Side-chain changes in a minibinder against a Streblomastix strix cyclin N-terminal domain-containing protein

The target is a cyclin N-terminal domain-containing protein from Streblomastix strix.

Target sequence: MNNDRSITDRHQYVTKTLLSQGPLMQIIQNPNYLPTAEQILILSKYLANTVQSGVEGSLNIITVENVKVLLEFVQLRSPLTLGELLTALHVLETLLRKCRQKNDNTVSAENFGTALVCIFIVTLKFLRDIPYRNSWWAQKFNMNLQTINESEVVILQLMDWQMWMSDKSFIRFYSRVFRL

Starting binder sequence: MSKKPKLEDLDDDPSEIESSLTGKERFEKYKEIYEEILENNPGLTYETLKKIFKGEGPLNFSIFILFLAKNL

Structure prediction before any mutation:
Amino acid sequence: MNNDRSITDRHQYVTKTLLSQGPLMQIIQNPNYLPTAEQILILSKYLANTVQSGVEGSLNIITVENVKVLLEFVQLRSPLTLGELLTALHVLETLLRKCRQKNDNTVSAENFGTALVCIFIVTLKFLRDIPYRNSWWAQKFNMNLQTINESEVVILQLMDWQMWMSDKSFIRFYSRVFRL
Amino acid sequence: MSKKPKLEDLDDDPSEIESSLTGKERFEKYKEIYEEILENNPGLTYETLKKIFKGEGPLNFSIFILFLAKNL
Repeated sequence: MNNDRSITDRHQYVTKTLLSQGPLMQIIQNPNYLPTAEQILILSKYLANTVQSGVEGSLNIITVENVKVLLEFVQLRSPLTLGELLTALHVLETLLRKCRQKNDNTVSAENFGTALVCIFIVTLKFLRDIPYRNSWWAQKFNMNLQTINESEVVILQLMDWQMWMSDKSFIRFYSRVFRL
Repeated sequence: MSKKPKLEDLDDDPSEIESSLTGKERFEKYKEIYEEILENNPGLTYETLKKIFKGEGPLNFSIFILFLAKNL
């Protein structure tokens, strides 16, 4: 029996969550909530589409498959929570928006791997009391530490150091990524 | 004033920045360090760093992804 009241109850729950912030924020604040494989795929698709729209020449380079490899590698070495990954994606959107507003092509398909690692670095430094050092990221990703330090500065300057995201913006972003 | 700030200070132990601070407050301190680095190192400019980022500094994305895939 198809129950229209069940569909209505879900819509009311989503609306109530957005108005109260409580239940959704509890999921986001859960330090142990890790993304599922399906959520990683959704994030990979969203991230690839974001980059392909914002970075010239990236269509055949920054593919869903390549982004998924990158996210899987991160999760194997240091699992990020779903909230941390969503924050990183929002930081990436901020970076690309700022670059577009400045007509700045510093971030490219070729250097995007380093750009994304820097996004993870600054996101965790913003969110965690004890984030990893840049040398940890350099070692895990087989990258030069001096390059990471230099790149981190460039990324932050391109973003005008805008790392903060309000709870309302986060909830709206979560709904957009997962189509709620 | 014992030391001029350097780029490697961005790799400093994050616990040395007070853990009671919010991320915004921590990043305000981080930005101060960055600005001091640029002010005290005339050859180290934003334009120079952008050139390195656009050029040979970062690994090529395809090479980067191949490494990650091999090490999954």

All structures and binding outcomes described here are computed predictions, with no measured affinities behind them.

The first trial makes the change D13S in the binder's first helix, and predicted binding is unchanged. D13 lies against the target's R133 and forms a salt bridge with it, whereas the small, neutral serine only grazes that arginine. The charge pair therefore appears dispensable, and the starting design remains the baseline.

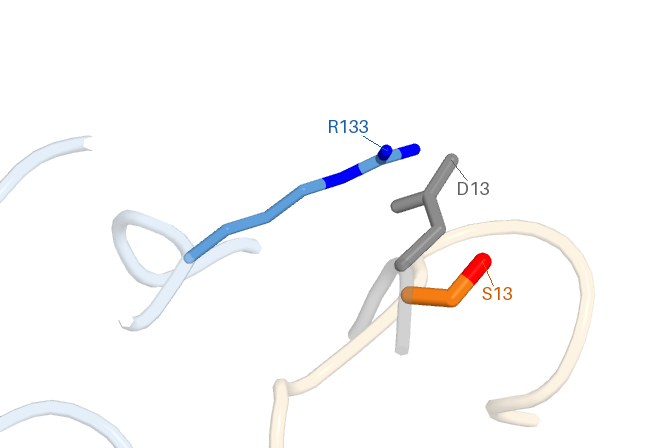
D13S beside the target's R133, with the old side chain in gray, the new one in orange and target residues in blue. Dashes in these pictures mark polar contacts in a single prediction; the text goes by what most predictions agree on, which may be fewer bonds.

With K31E, in helix 2, the design is expected to be a much weaker binder. Glutamate rests on the target's W161 as lysine does, but the binder's R26 loses its salt bridge to the target's D129, and contacts with the target's E110 and N111 also lapse. An aromatic ring generally favors a neighboring cation over an anion, which may contribute.

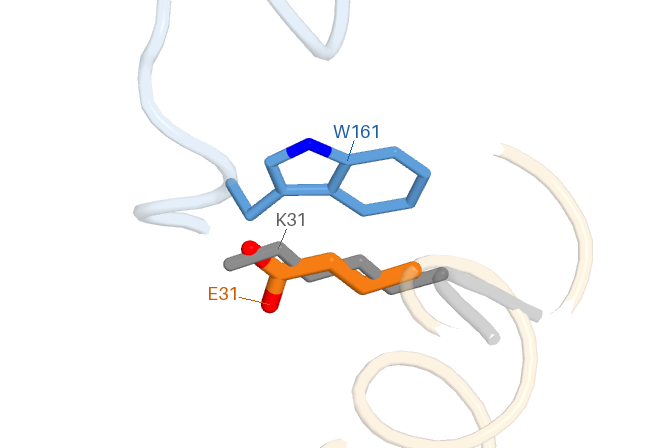
K31E next to the target's W161.

F61H, in helix 4, greatly reduces predicted binding, and the variant cannot be placed on the target with confidence. F61 nestles among the target's I61, I62, N66, E110, F112 and G113, with a backbone hydrogen bond to E110. Histidine is smaller and more polar, and is probably a poor substitute in this partly hydrophobic site.

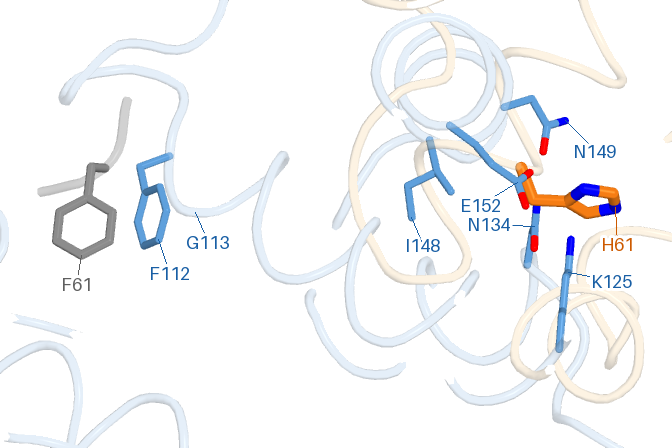
F61H, with the variant laid onto the earlier design's pose and target residues including F112 and G113 drawn.

Returning to position 13, the change D13T improves predicted binding. Threonine gives up the salt bridge to the target's R133 and only brushes its K125, while the binder's neighboring D12 takes over the pairing with R133. Since serine brings no gain, removing the charge is not a sufficient explanation; threonine's branched side chain may help settle the helix in a position that suits D12. D13T joins the baseline.

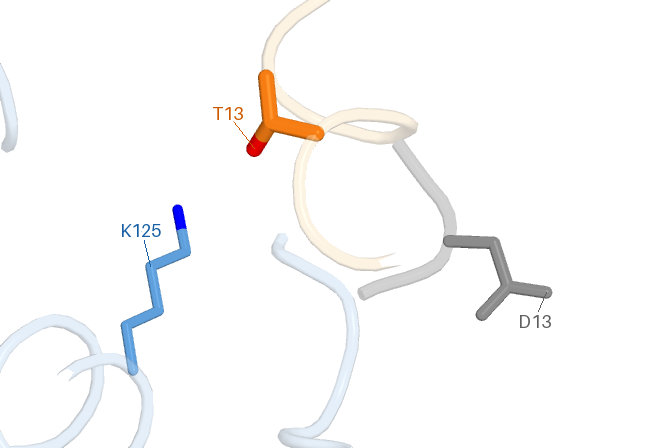
D13T near the target's K125, with the old binder laid onto the new pose.

The next trial combines P58K and L59N, in the loop before helix 4, with A69L in that helix, and is expected to reduce affinity. P58 sits against the target's N111 and T114, whereas K58 forms a salt bridge with its E110. N59 makes a backbone hydrogen bond to E110, and L69 firms up a faint contact with the target's V69. However, the binder's F61 loses its own hold on E110, so the new contacts may come at the expense of a better arrangement. The changes are not carried forward.

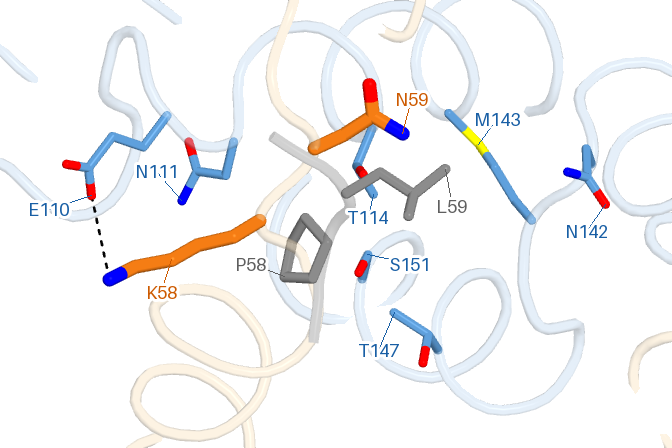
P58K and L59N with target residues including E110, N111 and T114.

Y30F, in helix 2, yields a design expected to be a weaker binder. Both rings lie against the target's K125, and they differ only by tyrosine's hydroxyl group. The contacts do not explain the loss.

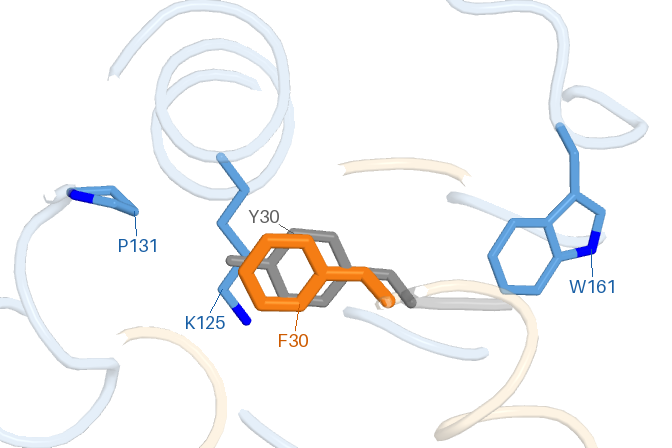
Y30F with the target's K125, P131 and W161.

Predicted binding is also reduced by L7Y, in the loop before helix 1. Leucine contacts the target's N149 and E150; tyrosine keeps N149 but exchanges E150 for V153. The larger, flatter side chain may fit less well here, despite reaching a hydrophobic neighbor.

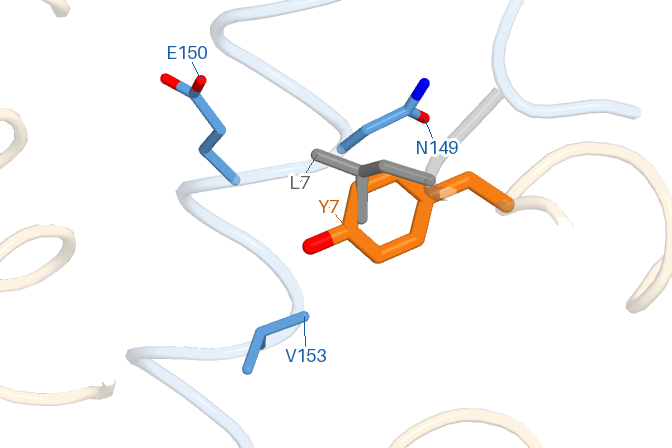
L7Y with the target's N149, E150 and V153, the old binder laid onto the new pose.

Together, L38M, F53A and F67L are expected to reduce affinity sharply. F53, in helix 3, fills a site lined by the target's T106, V107, N111, A115, S151 and V154, which alanine scarcely reaches. M38, in helix 2, loses the leucine's contact with the target's V153, and L67, in helix 4, fails to hold the target's F73, F141 and N142. Emptying the F53 site is a plausible cause, but all three changes remove packing and none is tested alone.

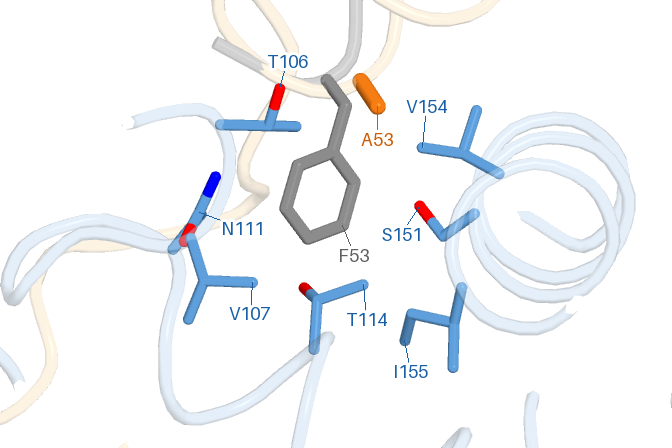
F53A among target residues including T106, V107, N111, S151 and V154.

When L10Q in helix 1 is combined with K24E and R26A in helix 2, predicted binding is greatly reduced and no reliable pose emerges. In the baseline, L10 touches the target's N149 and K24 its W164. R26 donates hydrogen bonds to the target backbone at K125, F126 and R128 and pairs with D129. Alanine can make none of these side-chain bonds, although the loss cannot be assigned to it alone.

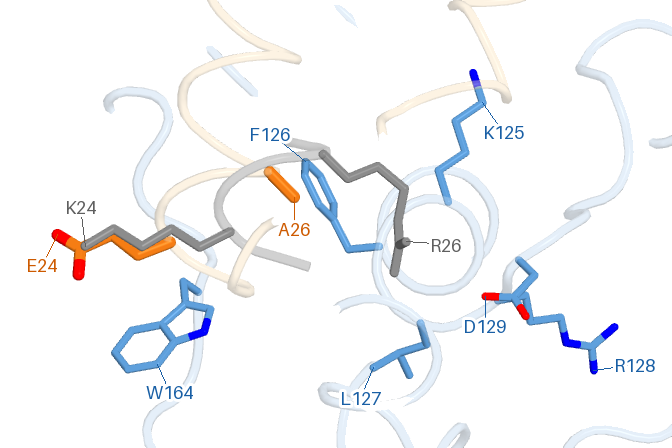
R26A and K24E with the target's K125 to D129 and W164.

A trial of L10K, K24S and K31V is expected to give a weaker binder. K10 replaces leucine's packing on the target's N149 with a hydrogen bond and adds a salt bridge to its E152. S24 no longer reaches the target's W164, and while V31 still touches its W161, the binder's F27 loses that contact. The new polar bonds apparently do not make up for the lost packing.

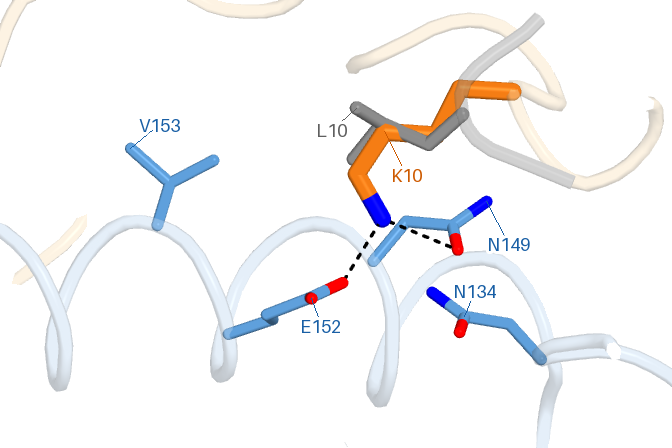
L10K with the target's N134, N149, E152 and V153.

On its own, K24E greatly reduces predicted binding. Lysine lies against the target's W164, but glutamate finds no stable partner, and the binder's P14, R26 and Y30 lose contacts with the target's P131, F126 and K125, respectively. The charge reversal seems to unsettle this whole region. It could thus account for much of the earlier loss in which it accompanies L10Q and R26A.

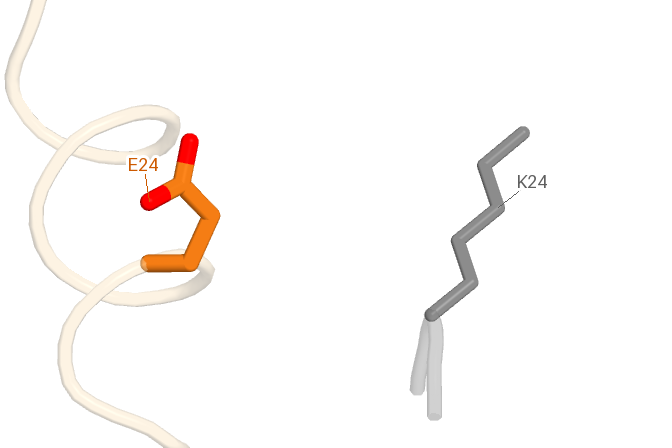
K24E, with the old binder laid onto the new pose and no target residue close enough to be drawn.

The change L68A, in helix 4, is expected to reduce affinity. Leucine spans the target's L70, F73 and F141, while alanine reaches only F73. This hydrophobic patch probably needs a side chain large enough to cover it.

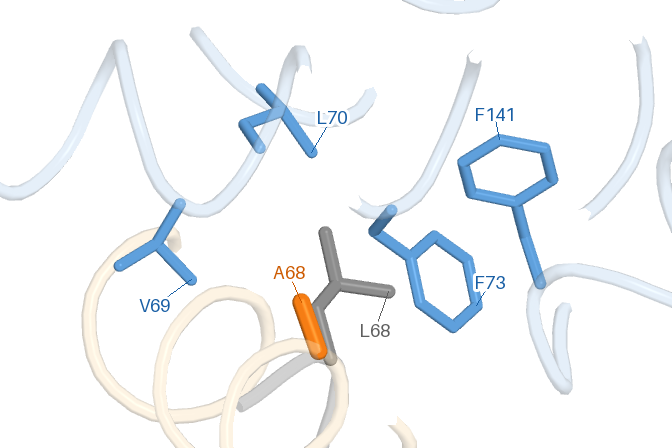
L68A facing the target's V69, L70, F73 and F141.

Y30V, K54L and F67H together make a design expected to be a far weaker binder. V30 shifts from the target's K125 to its F126. L54, in helix 3, loses the lysine's hydrogen bond to the target's N105 and its contact with T106. H67 retains the target's N142 but lets go of the aromatic F73 and F141. Each change gives up an existing interaction, and their shares of the loss cannot be separated.

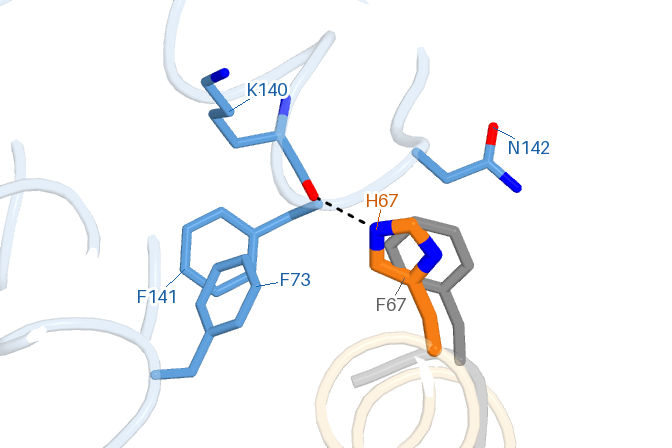
F67H with the target's F73, K140, F141 and N142.

For K31M, L49A and L72K, predicted binding is greatly reduced, and the position of the binder becomes uncertain. In the baseline, K31 meets the target's W161, L49 in helix 3 covers its E150 and V153, and the C-terminal L72 rests on its E72 and F73. Shortening one leucine and replacing the other with a charged residue plausibly removes useful packing, but without a dependable structure this remains conjecture.

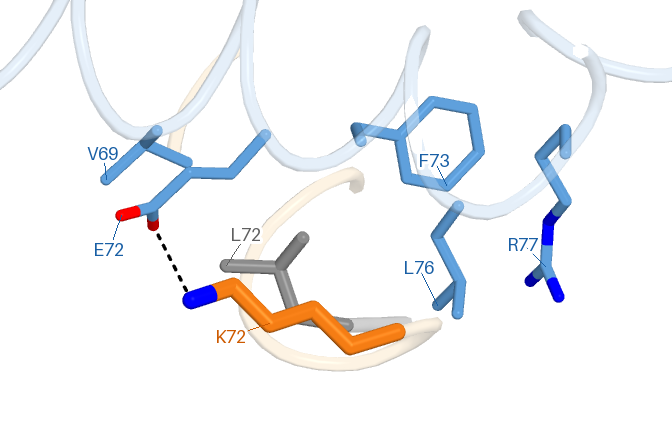
L72K with the target's V69, E72, F73, L76 and R77.

Three changes in helix 1, D11F, D12N and S15E, are expected to reduce affinity severely. D11 hydrogen-bonds to the target backbone at N134 and S135 and to the S135 side chain. Phenylalanine cannot do so and lies instead on the target's E152 and V153. N12 loses the salt bridge to the target's R133, and E15, like the serine before it, makes only glancing contact. The helix appears to lose its polar attachment.

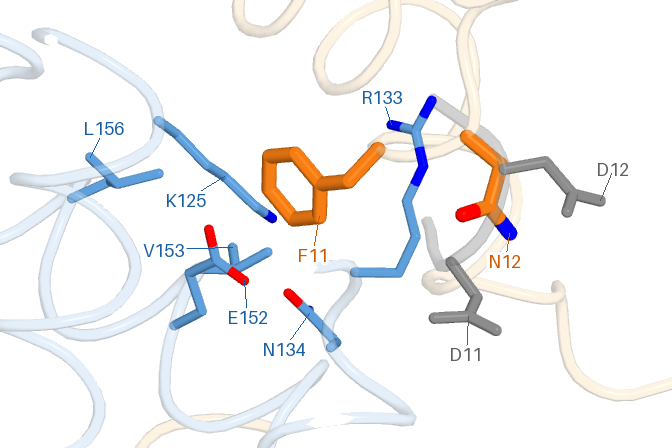
D11F and D12N with target residues including R133, N134, E152 and V153, the old binder laid onto the new pose.

The combination of P14F, F27M and F67Y is expected to enhance affinity. In helix 1, P14 touches the target's P131, whereas F14 lies against its K125. In helix 2, the flexible M27 keeps the target's F126 and L156 and trades W161 and M163 for K125. Y67 holds the target's F141 and N142 but releases F73. Closer enclosure of the hydrocarbon stem of K125 may explain the gain, though no single change can be credited. All three enter the baseline alongside D13T.

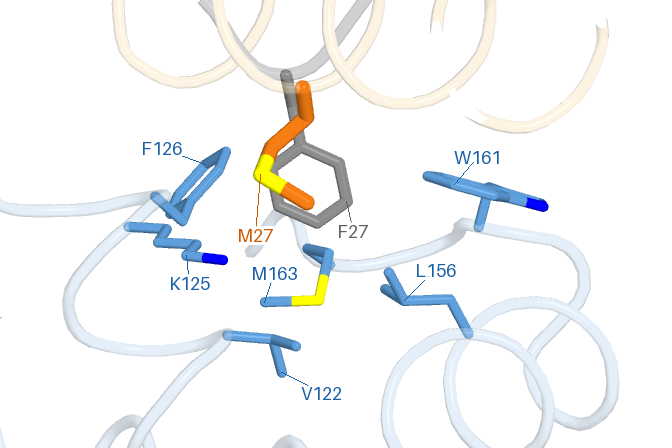
F27M with the target's V122, K125, F126, L156, W161 and M163.

With S15D, K50E and I65T, predicted binding is greatly reduced. D15 turns a slight contact with the target's R133 into a salt bridge. In helix 3, E50 still touches the target's T106 and V154, but places a negative charge beside its D104, with which K50 pairs. In helix 4, T65 keeps the target's N66 and exchanges L70 for V69, and the binder's F61 loses its hold on the target's I61 and E110. Repulsion and disturbed packing probably outweigh the new charge pair.

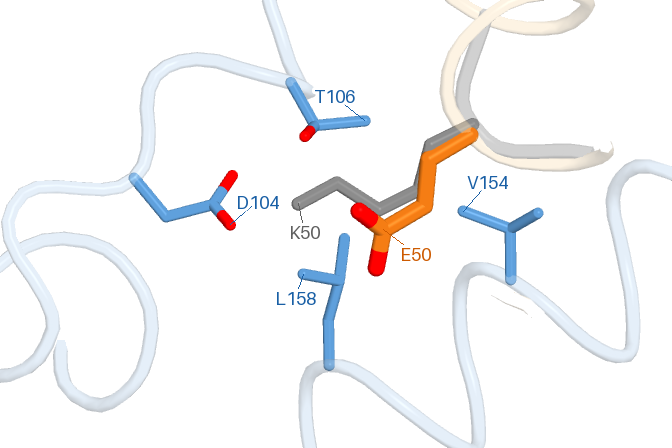
K50E with the target's D104, T106, V154 and L158.

D11K, in helix 1, is expected to make the design a weaker binder. Lysine touches the target's L145 but forfeits the aspartate's hydrogen bonds to N134 and S135, and the binder's D12 loses its salt bridge to the target's R133. As with phenylalanine at this position, the likely problem is the absence of a side chain that accepts hydrogen bonds. The baseline is retained.

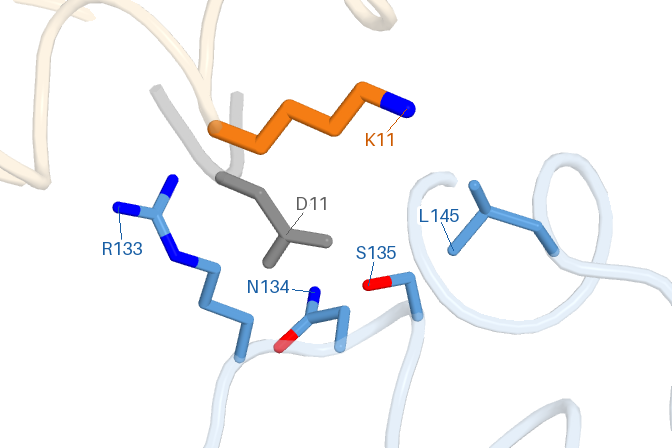
D11K with the target's R133, N134, S135 and L145.

The best design overall carries D13T, P14F, F27M and F67Y. Its modelled interface is confident, and it is expected to be a stronger binder than the starting design.

Final binder sequence: MSKKPKLEDLDDTFSEIESSLTGKERMEKYKEIYEEILENNPGLTYETLKKIFKGEGPLNFSIFILYLAKNL

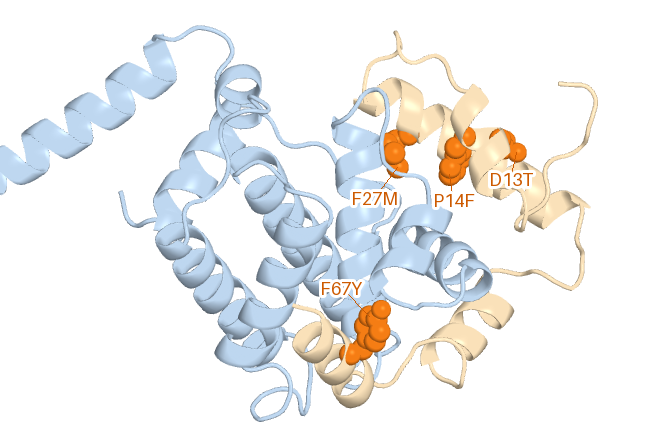
The final complex, with the target in pale blue, the binder in pale orange and side chains that differ from the start as orange spheres.

Against this target, the predictions favor large hydrophobic side chains on the binder's third and fourth helices. Phenylalanine at 61 suits the site by the target's I62 and F112, and leucine at 68 covers its L70, F73 and F141, with F64 alongside. Phenylalanine at 53 and an aromatic residue at 67 also appear useful, although they are varied only in combinations. Around the target's K125, tyrosine is preferred to phenylalanine at binder position 30, and F14 and M27 are favored as a set with Y67. Leucine is preferred to tyrosine at 7.

The predictions also favor precisely placed polar groups: aspartate at binder position 11 for the target's N134 and S135, and threonine at 13, with D12 pairing with the target's R133. Lysines at binder positions 24 and 31 suit the target's W164 and W161, while R26 and K50 complement its D129 and D104, the latter two pairings resting on evidence from combined changes. What to avoid, on these predictions, is glutamate at 24, 31 and probably 50, smaller or more polar replacements at the hydrophobic anchors, and new salt bridges gained at the cost of established packing.